Q: What are the target and the starting design?

A: The target is phosphoglycolate phosphatase from unclassified Candidatus Latescibacteria, and the design is a 78-residue minibinder.

Q: The target sequence is: MIKAVLLDMDGTITKPYIDWRRLREEIGAPEGIPLLDYIYGLPGGEREKALGTLEEREEEAALNAPLEEGAGELLRELRAMGVRTALVTNSNRRCAEIVLRRLGVEPDLVLSREDGRIKPSPDLVRKAVEALGVSPEEAVMVGNGSYDLKASEAAGVRFILLRRPGYEIEHEPSVGSLSEVLVLLGRELCRYTSTDAVTAAGRRASWS

The binder starts as: PNLDEMDEEELEAYFDRRFDELLEAYNALVRRLIEEEGLSESEAKREAARNPAKSLRATKARVEEAFRRARERARRRQ

Structure prediction before any mutation:
């Protein structure tokens, strides 16, 4: 049974807005390394300037990126079904608060850059699973990026890719819109296995 | 069908069929929206997905109540 859904923010709850390639060029960051890891490796003055540039673009996106169609509805329906929800973002807490205020619906948990090691590290995903009180197998992550996929896999949490034009990540299951997530998960959100019957592993496992 | 006459295994099979039918209806609606209304695949899937959300919530509540009552009946027969 799926008891929790974890959601990425930038490019998932909001439509893609930040031109990450152009931003990396402005900062001088090579591809293949998390942008923040590169920035924190810079000398003091250069680091401060690069952080400022990144944070300005993140805030601009938080204020201005169109909301993804169906994001608010997804969160409302999951809550109405008793499914736990978390926002898990590499963005900072201020940006997450701005986006959620615009969305008008709160998840049960918000984990941001300040709360741990950012994706592709599994740290934030593991913390979300623990705080929501579910097992990794009872959670699913929805995101648009390879860092979301890598973090989820490393945490043992299943991943649903939200496909975006120009993003070349091959992963299944995938959806073209957040509206499809409930259809995709339908049976597993309603799946019924008696915890007593299943977690009484000795009996089920009459393992031979 | 009377859910109160079903054991847990029968309920599982019943709801599995209901979910298969839900998915088939969704896929049929997607095809119809593409072929008859000229929507793109992404538009059709987005539109077709609006109705299952409410149906899924109601179905989840029915599933949970049906299994709760079936477990209660099984305990009383012991």
């Amino acid at each position: 049974m799926i008891k929790a859904v974890l959601l990425d923010m930038d490019g998932t709850i909001t439509k893609p807005y930040i031109d990450w390639r152009r931003l990396r060029e402005e900062i001088g960051a090579p591809e293949g390394i998390p942008l923040l890891d590169y920035i924190y490796g810079l000398p003091g003055g250069e680091r401060e300037k690069a952080l400022g540039t990144l944070e300005e673009r993140e805030e601009e996106a938080a204020l201005n990126a169109p909301l993804e169609e169906g994001a608010g509805e997804l969160l409302r329906e999951l809550r109405a079904m008793g499914v736990r929800t978390a926002l898990v973002t590499n963005s900072n807490r201020r940006c997450a608060e701005i986006v959620l205020r615009r969305l008008g619906v709160e998840p049960d948990l918000v984990l941001s850059r300040e709360d741990g090691r950012i994706k592709p590290s599994p740290d934030l995903v593991r913390k979300a699973v623990e705080a929501l009180g579910v097992s990794p197998e009872e959670a699913v992550m929805v995101g648009n990026g390879s860092y979301d996929l890598k973090a989820s896999e490393a945490a043992g949490v299943r991943f649903i890719l939200l496909r975006r034009p120009g993003y070349e990540i091959e992963h299944e299951p995938s959806v073209g819109s957040l509206s499809e997530v409930l259809v995709l998960l339908g049976r597993e959100l309603c799946r019924y296995t008696s915890t007593d019957a299943v977690t009484a592993a000795g009996r089920r496992a009459s393992w031979s | 069908p009377n859910l109160d006459e079903m054991d847990e295994e029968e309920l599982e099979a019943y709801f599995d069929r209901r979910f298969d039918e839900l998915l088939e209806a969704y896929n049929a609606l997607v095809r119809r929206l593409i072929e008859e209304e000229g929507l793109s695949e992404s538009e059709a899937k987005r539109e077709a997905a609006r109705n299952p959300a409410k149906s899924l919530r109601a179905t989840k509540a029915r599933v949970e109540e049906a299994f709760r009552r079936a477990r209660e009946r099984a305990r009383r027969r012991q």

Where do the two meet?

A: The binder's two helices lie on a largely helical site. The target offers a nonpolar patch of Met81, Leu182, Val183, Gly186 and Cys190, along with acidic Glu69, Glu77 and Glu180, basic Arg187 and aromatic Tyr192. All the structures and binding outcomes here are predicted, not measured.

Q: The first trial is p.Lys45Glu, in the binder's second helix. What happens?

A: Predicted binding is far weaker. Lys45 rests against the target's Glu180, near the like charge of its Arg163. The variant cannot be placed reliably, so repulsion between the new glutamate and Glu180 is only an inference. The starting design stays.

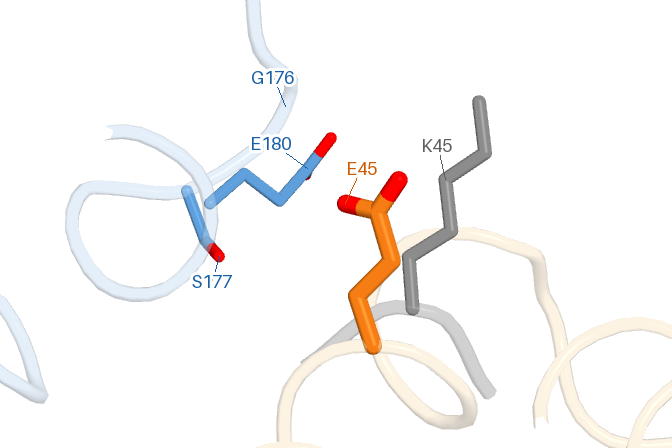
Close-up of p.Lys45Glu laid onto the earlier pose, with the old side chain gray, the new one orange, and target Gly176, Ser177 and Glu180 blue. In every panel, a dashed line is a polar contact in that particular model; the text follows the consensus of the predictions, so the two can differ.

Q: What about p.Asp16Glu, in the first helix?

A: Predicted affinity is about the same, so Asp16 stays. The aspartate makes a salt bridge and a backbone hydrogen bond with target Arg187. Glutamate, one carbon longer, loses the hydrogen bond but bridges to both Arg187 and Arg191 of the target, apparently an even trade.

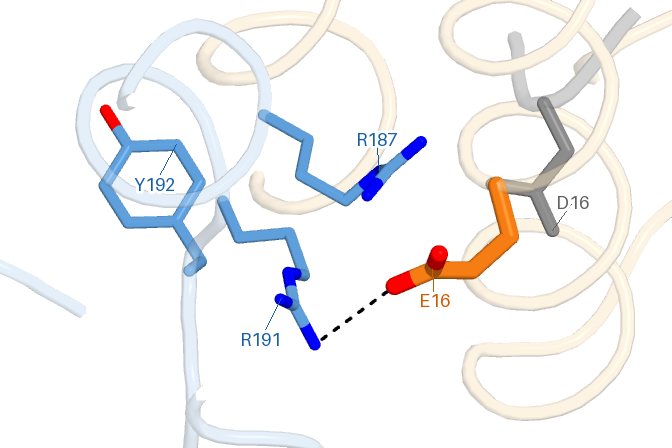
The p.Asp16Glu edit with target Arg187, Arg191 and Tyr192.

Q: How does p.Pro52Ile fare in the second helix?

A: It is favored by the calculation and becomes the best design so far. Pro52 touches target Val183, whereas isoleucine has no consistent partner. Elsewhere, binder Arg50 gains a salt bridge to target Glu73 and binder Glu64 meets target Tyr192, while binder Lys45 leaves target Arg163 and binder Leu56 leaves target Cys190. Proline lacks the backbone hydrogen a helix needs, so the benefit may come from a more regular helix.

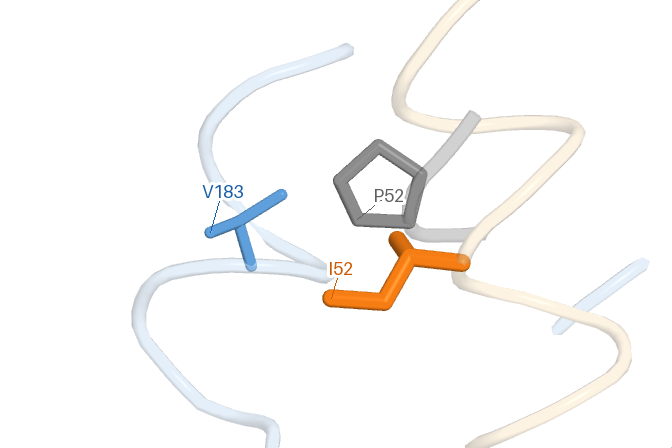
The p.Pro52Ile edit with target Val183.

Q: With Ile52 carried forward, what does p.Ala49Met do, a turn earlier?

A: It lowers predicted affinity and is dropped. Ala49 only grazes target Ser179, while methionine reaches the target's Glu73, Leu74, Ser179 and Leu182. Other contacts appear elsewhere, but binder Glu12 loses a salt bridge to target Arg191. The bulk may shift how the binder sits; more contact need not mean a better fit.

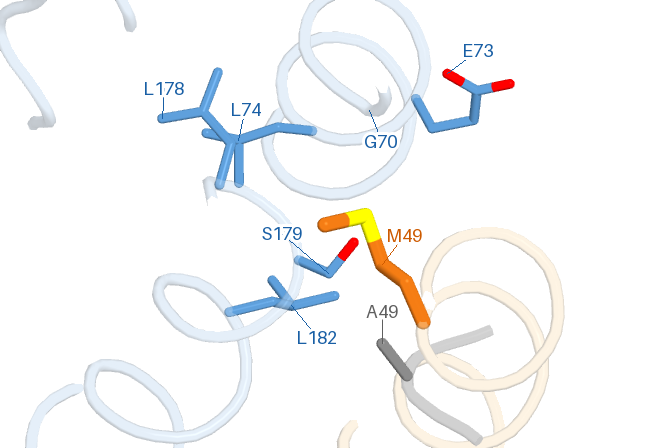
The p.Ala49Met edit among target Glu73, Leu74, Ser179 and Leu182.

Q: And p.Arg46Ile, on the same helix?

A: Predicted binding is weaker, so Arg46 remains. Arginine lies against target Glu69 and Ser179, and isoleucine keeps only Glu69. The bridge from binder Glu12 to target Arg191 also goes. A long, positive side chain probably suits this acidic area better than a branched hydrocarbon.

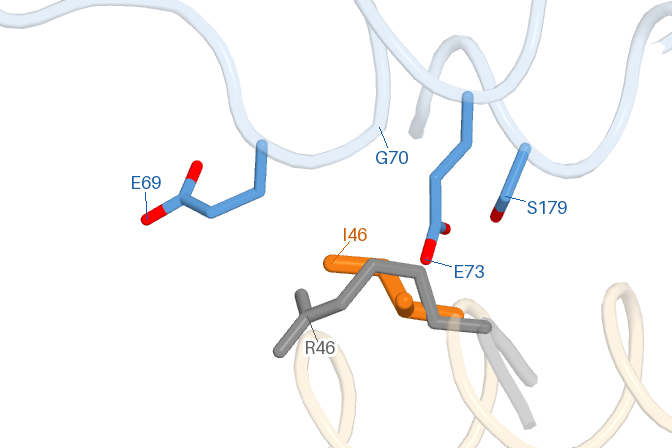
The p.Arg46Ile edit with target Glu69, Glu73 and Ser179.

Q: Back in the first helix, what comes of p.Phe19Leu?

A: Predicted affinity hardly moves, and Phe19 is retained. The ring covers target Gly186 and Arg187, while leucine sits against target Arg187 and Cys190. The target's Tyr192 gains a hydrogen bond from binder Arg71 and loses its contact with binder Glu64. Another sizeable nonpolar group seems able to stand in for the ring.

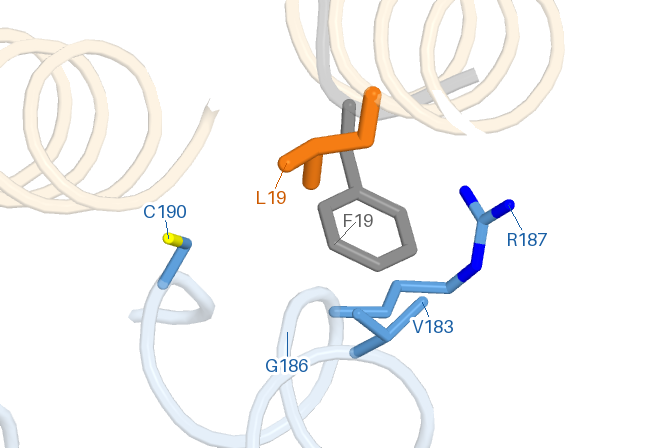
The p.Phe19Leu edit with target Val183, Gly186, Arg187 and Cys190.

Q: What about p.Glu9Asp, earlier in that helix?

A: The calculation has no real preference, so Glu9 stays. Neither acid holds a lasting contact with the target. Binder Glu64 again parts from target Tyr192, at no apparent cost.

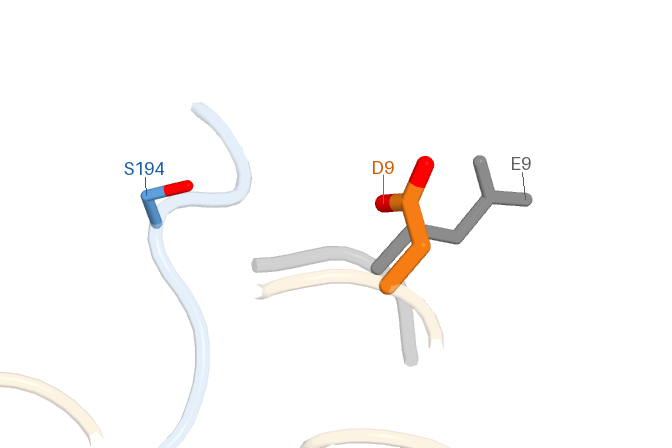
The p.Glu9Asp edit with target Ser194.

Q: How does p.Glu64Pro turn out, in the second helix?

A: The calculation strongly disfavors it, and it is discarded. Glu64 leans on target Tyr192, and the proline variant has no dependable bound arrangement. Since earlier trials lose that contact harmlessly, the likelier cause is proline disrupting the helix.

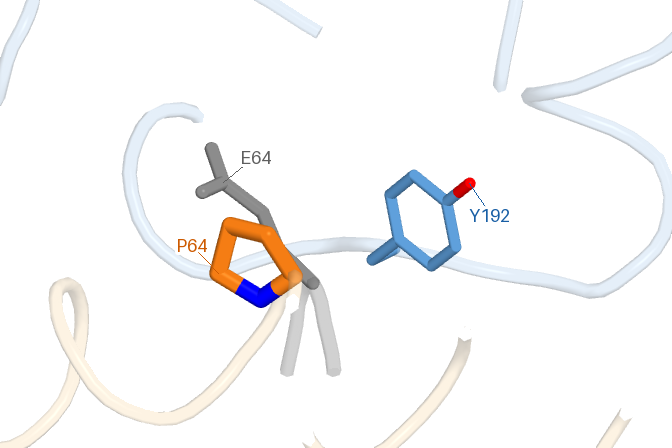
The p.Glu64Pro edit with target Tyr192.

Q: And p.Arg50Leu, also in the second helix?

A: Predicted binding is essentially unchanged, and Arg50 stays. Its salt bridge with target Glu73 gives way to simple packing of leucine against the same residue. That particular charge pair appears replaceable.

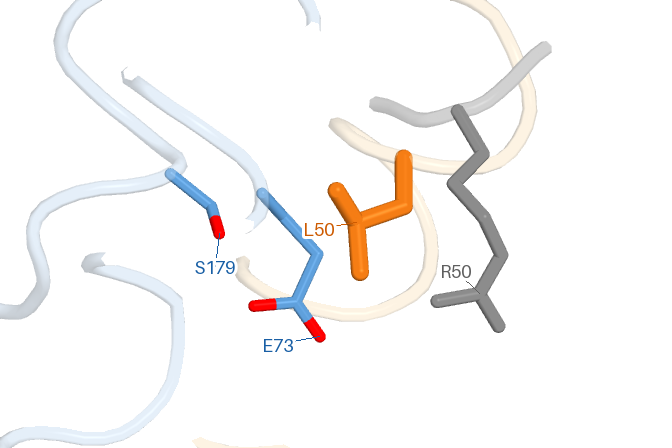
The p.Arg50Leu edit with target Glu73 and Ser179.

Q: What does p.Arg75Val do, near the binder's C-terminus?

A: It leaves predicted affinity level and is not adopted. Arg75 has no regular partner on the target, and valine merely brushes target Arg203. Binder Glu12 and Glu64 lose their contacts with target Arg191 and Tyr192, respectively. This suggests that losing the Glu12 bridge does not alone explain the results at positions 46 and 49.

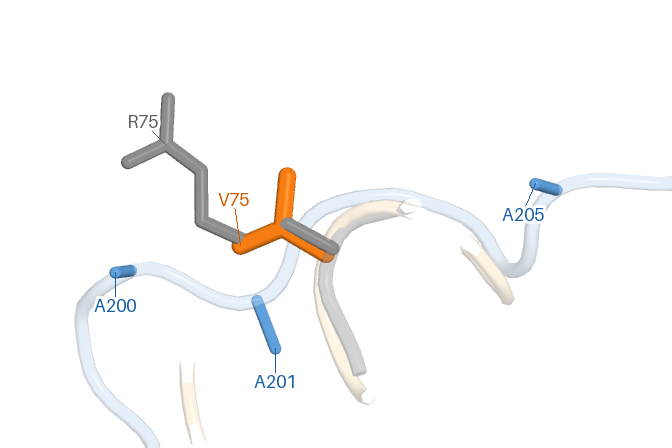
The p.Arg75Val edit with target Ala200, Ala201 and Ala205.

Q: What happens with p.Asp20Trp, in the first helix?

A: Predicted affinity is much lower, so Asp20 is kept. The aspartate forms a salt bridge with target Arg187, while tryptophan finds no stable contact. The lost charge pair is a plausible cause, though this trial cannot separate it from the effect of adding a large ring.

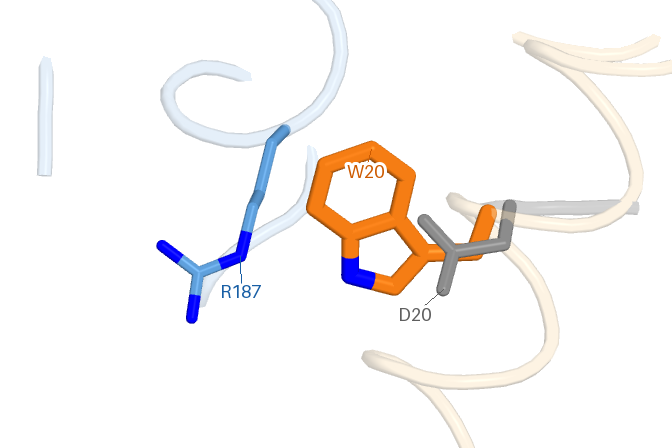
The p.Asp20Trp edit with target Arg187.

Q: And next door, p.Phe19Asn?

A: This edit is heavily disfavored by the calculation and is set aside. Phe19 lies over target Gly186 and Arg187, but with asparagine the binder's placement becomes uncertain. Given that leucine is tolerated, the position probably needs nonpolar bulk, which a small polar amide cannot supply.

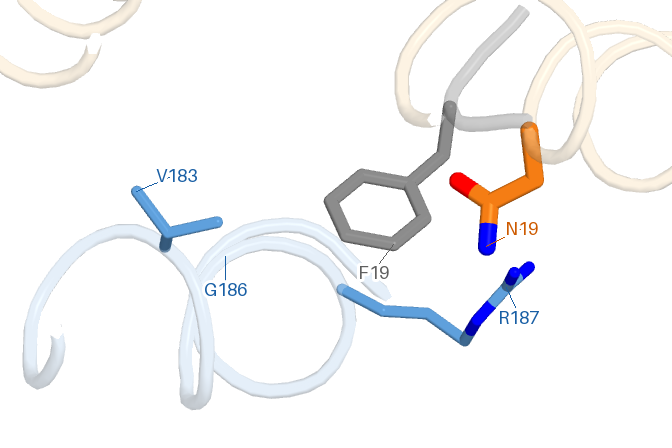
The p.Phe19Asn edit laid onto the earlier pose, with target Val183, Gly186 and Arg187.

Q: How does p.Lys45Glu behave in the design that carries Ile52?

A: Predicted binding is weaker than for the best design so far, and Lys45 stays. Here the lysine forms a salt bridge with target Glu180, and glutamate puts a negative charge beside that same acid. This supports the repulsion inferred earlier.

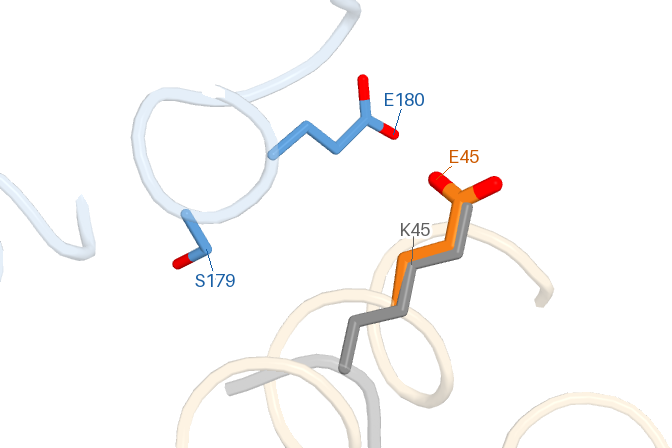
The p.Lys45Glu edit with target Ser179 and Glu180.

Q: What about p.Ser42Arg, a turn earlier in the second helix?

A: Predicted affinity is higher, making this the best design so far. Ser42 has no persistent target contact. Arginine reaches the target's loops, forming salt bridges with Glu68 and Glu69 and a hydrogen bond to the backbone of Gly176. It also nears the target's positive Lys15 and Arg164, but the new attractions seem to outweigh that.

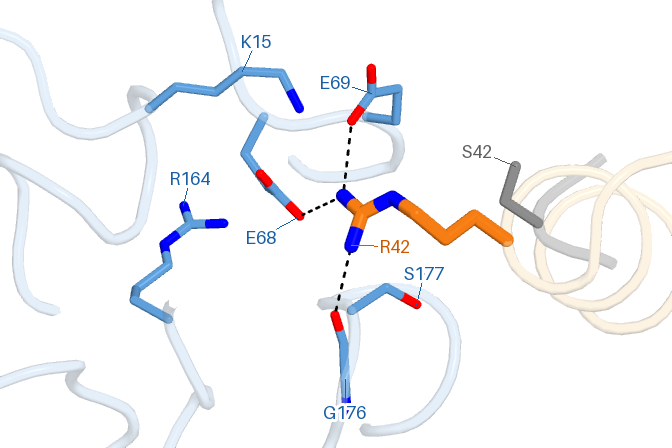
The p.Ser42Arg edit among target Lys15, Glu68, Glu69, Arg164 and Gly176.

Q: With Arg42 and Ile52 in place, what comes of p.Tyr26Phe in the first helix?

A: The calculation disfavors it, so Tyr26 remains. Both rings sit against target Val183, and they differ only by a hydroxyl. The contacts do not explain this result.

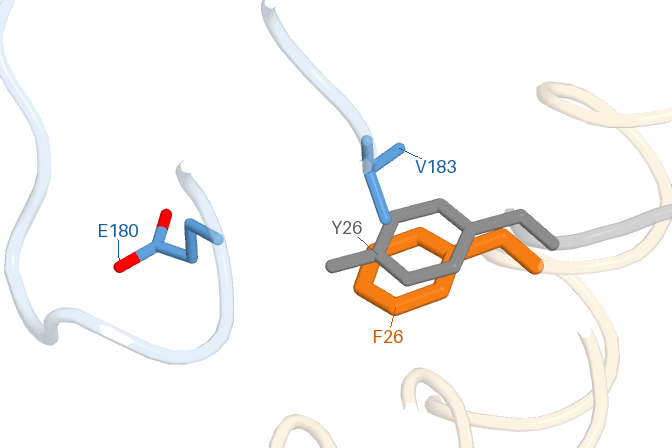
The p.Tyr26Phe edit with target Glu180 and Val183.

Q: Returning to the second helix, what does p.Ile52Tyr do?

A: It makes predicted binding stronger, and Tyr52 joins Arg42 in the best design so far. Isoleucine only skims target Val183 at this stage, whereas tyrosine settles against it. Binder Arg46 gains contact with target Ser179, while binder Phe19 and Val63 lose target Gly186 and Cys190, respectively. The broad ring probably covers the valine better, without proline's cost to the helix.

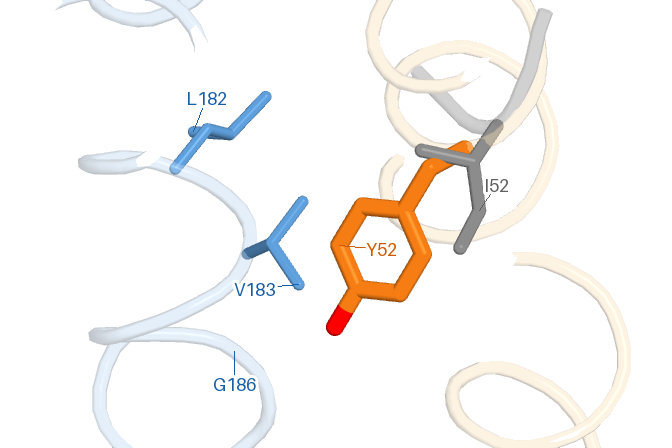
The p.Ile52Tyr edit with target Leu182, Val183 and Gly186.

Q: On that design, how does p.Lys45Thr fare?

A: There is little change in predicted affinity, and Lys45 is retained. Threonine still touches target Glu180 but cannot form lysine's salt bridge. Together with the glutamate trials, this suggests that avoiding a negative charge here matters more than supplying a positive one.

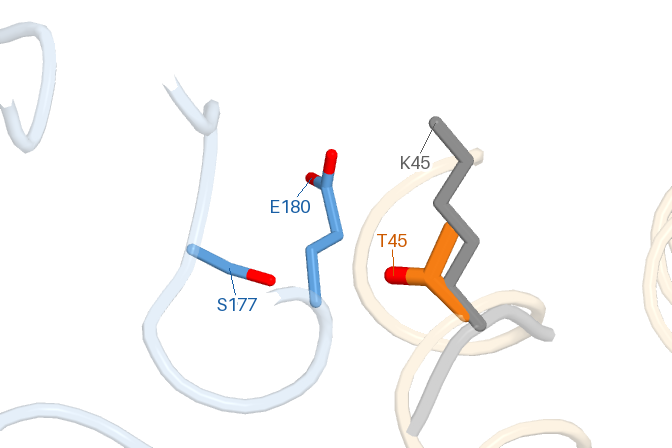
The p.Lys45Thr edit with target Ser177 and Glu180.

Q: And p.Phe67Tyr, further along the second helix?

A: Predicted binding is much the same, so Phe67 stays. Either ring rests on target Tyr192, and tyrosine also reaches target Thr193. The added hydroxyl seems to be accommodated without helping.

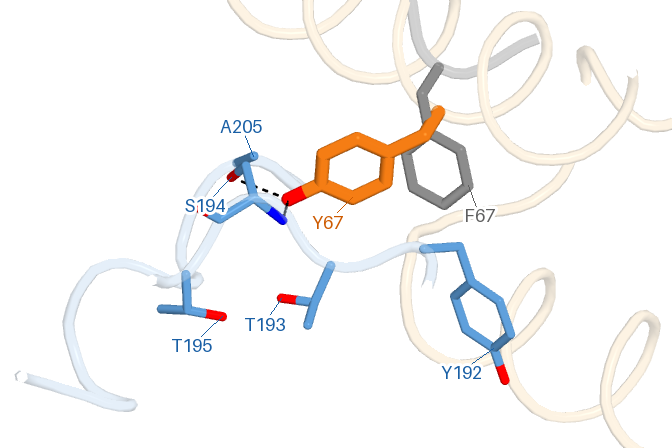
The p.Phe67Tyr edit with target Tyr192, Thr193 and Ser194.

Q: Which design is best overall?

A: It is p.Ser42Arg/p.Pro52Tyr relative to the start, with position 52 reached by way of isoleucine. Its predicted binding is far stronger than the starting design's, and its interface is modelled with confidence.

Its sequence is: PNLDEMDEEELEAYFDRRFDELLEAYNALVRRLIEEEGLSEREAKREAARNYAKSLRATKARVEEAFRRARERARRRQ

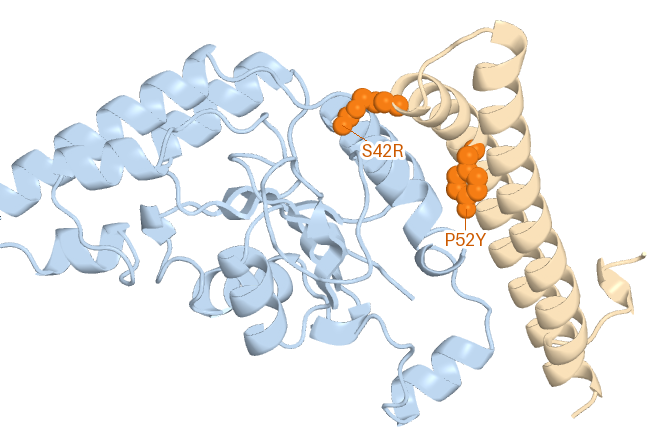
The whole final complex, with the target pale blue, the binder pale orange and the side chains of p.Ser42Arg/p.Pro52Tyr as orange spheres.

Q: So what does this target want from a binder?

A: The predictions favor a nonpolar center flanked by matching charges. In the center, they prefer a sizeable hydrophobic residue at binder position 19, either phenylalanine or leucine, and tyrosines at 26 and 52 against target Val183. Around it, they favor an acid at 20 facing target Arg187, accept either acid at 16, and favor arginines at 42 and 46 for the target's acidic Glu68, Glu69 and Glu73.

Binder Leu56, Arg57 and Lys60 also carry the modelled interface around target Met81, though no trial tests them. Binder Glu12, Phe15, Val63 and Phe67 help surround target Tyr192, with tyrosine serving equally at 67. Positions 9, 50 and 75 tolerate the edits tried.

The predictions argue against an acid at binder position 45, methionine's bulk in place of Ala49, a small polar residue at 19, tryptophan at 20, isoleucine at 46, and proline within the second helix.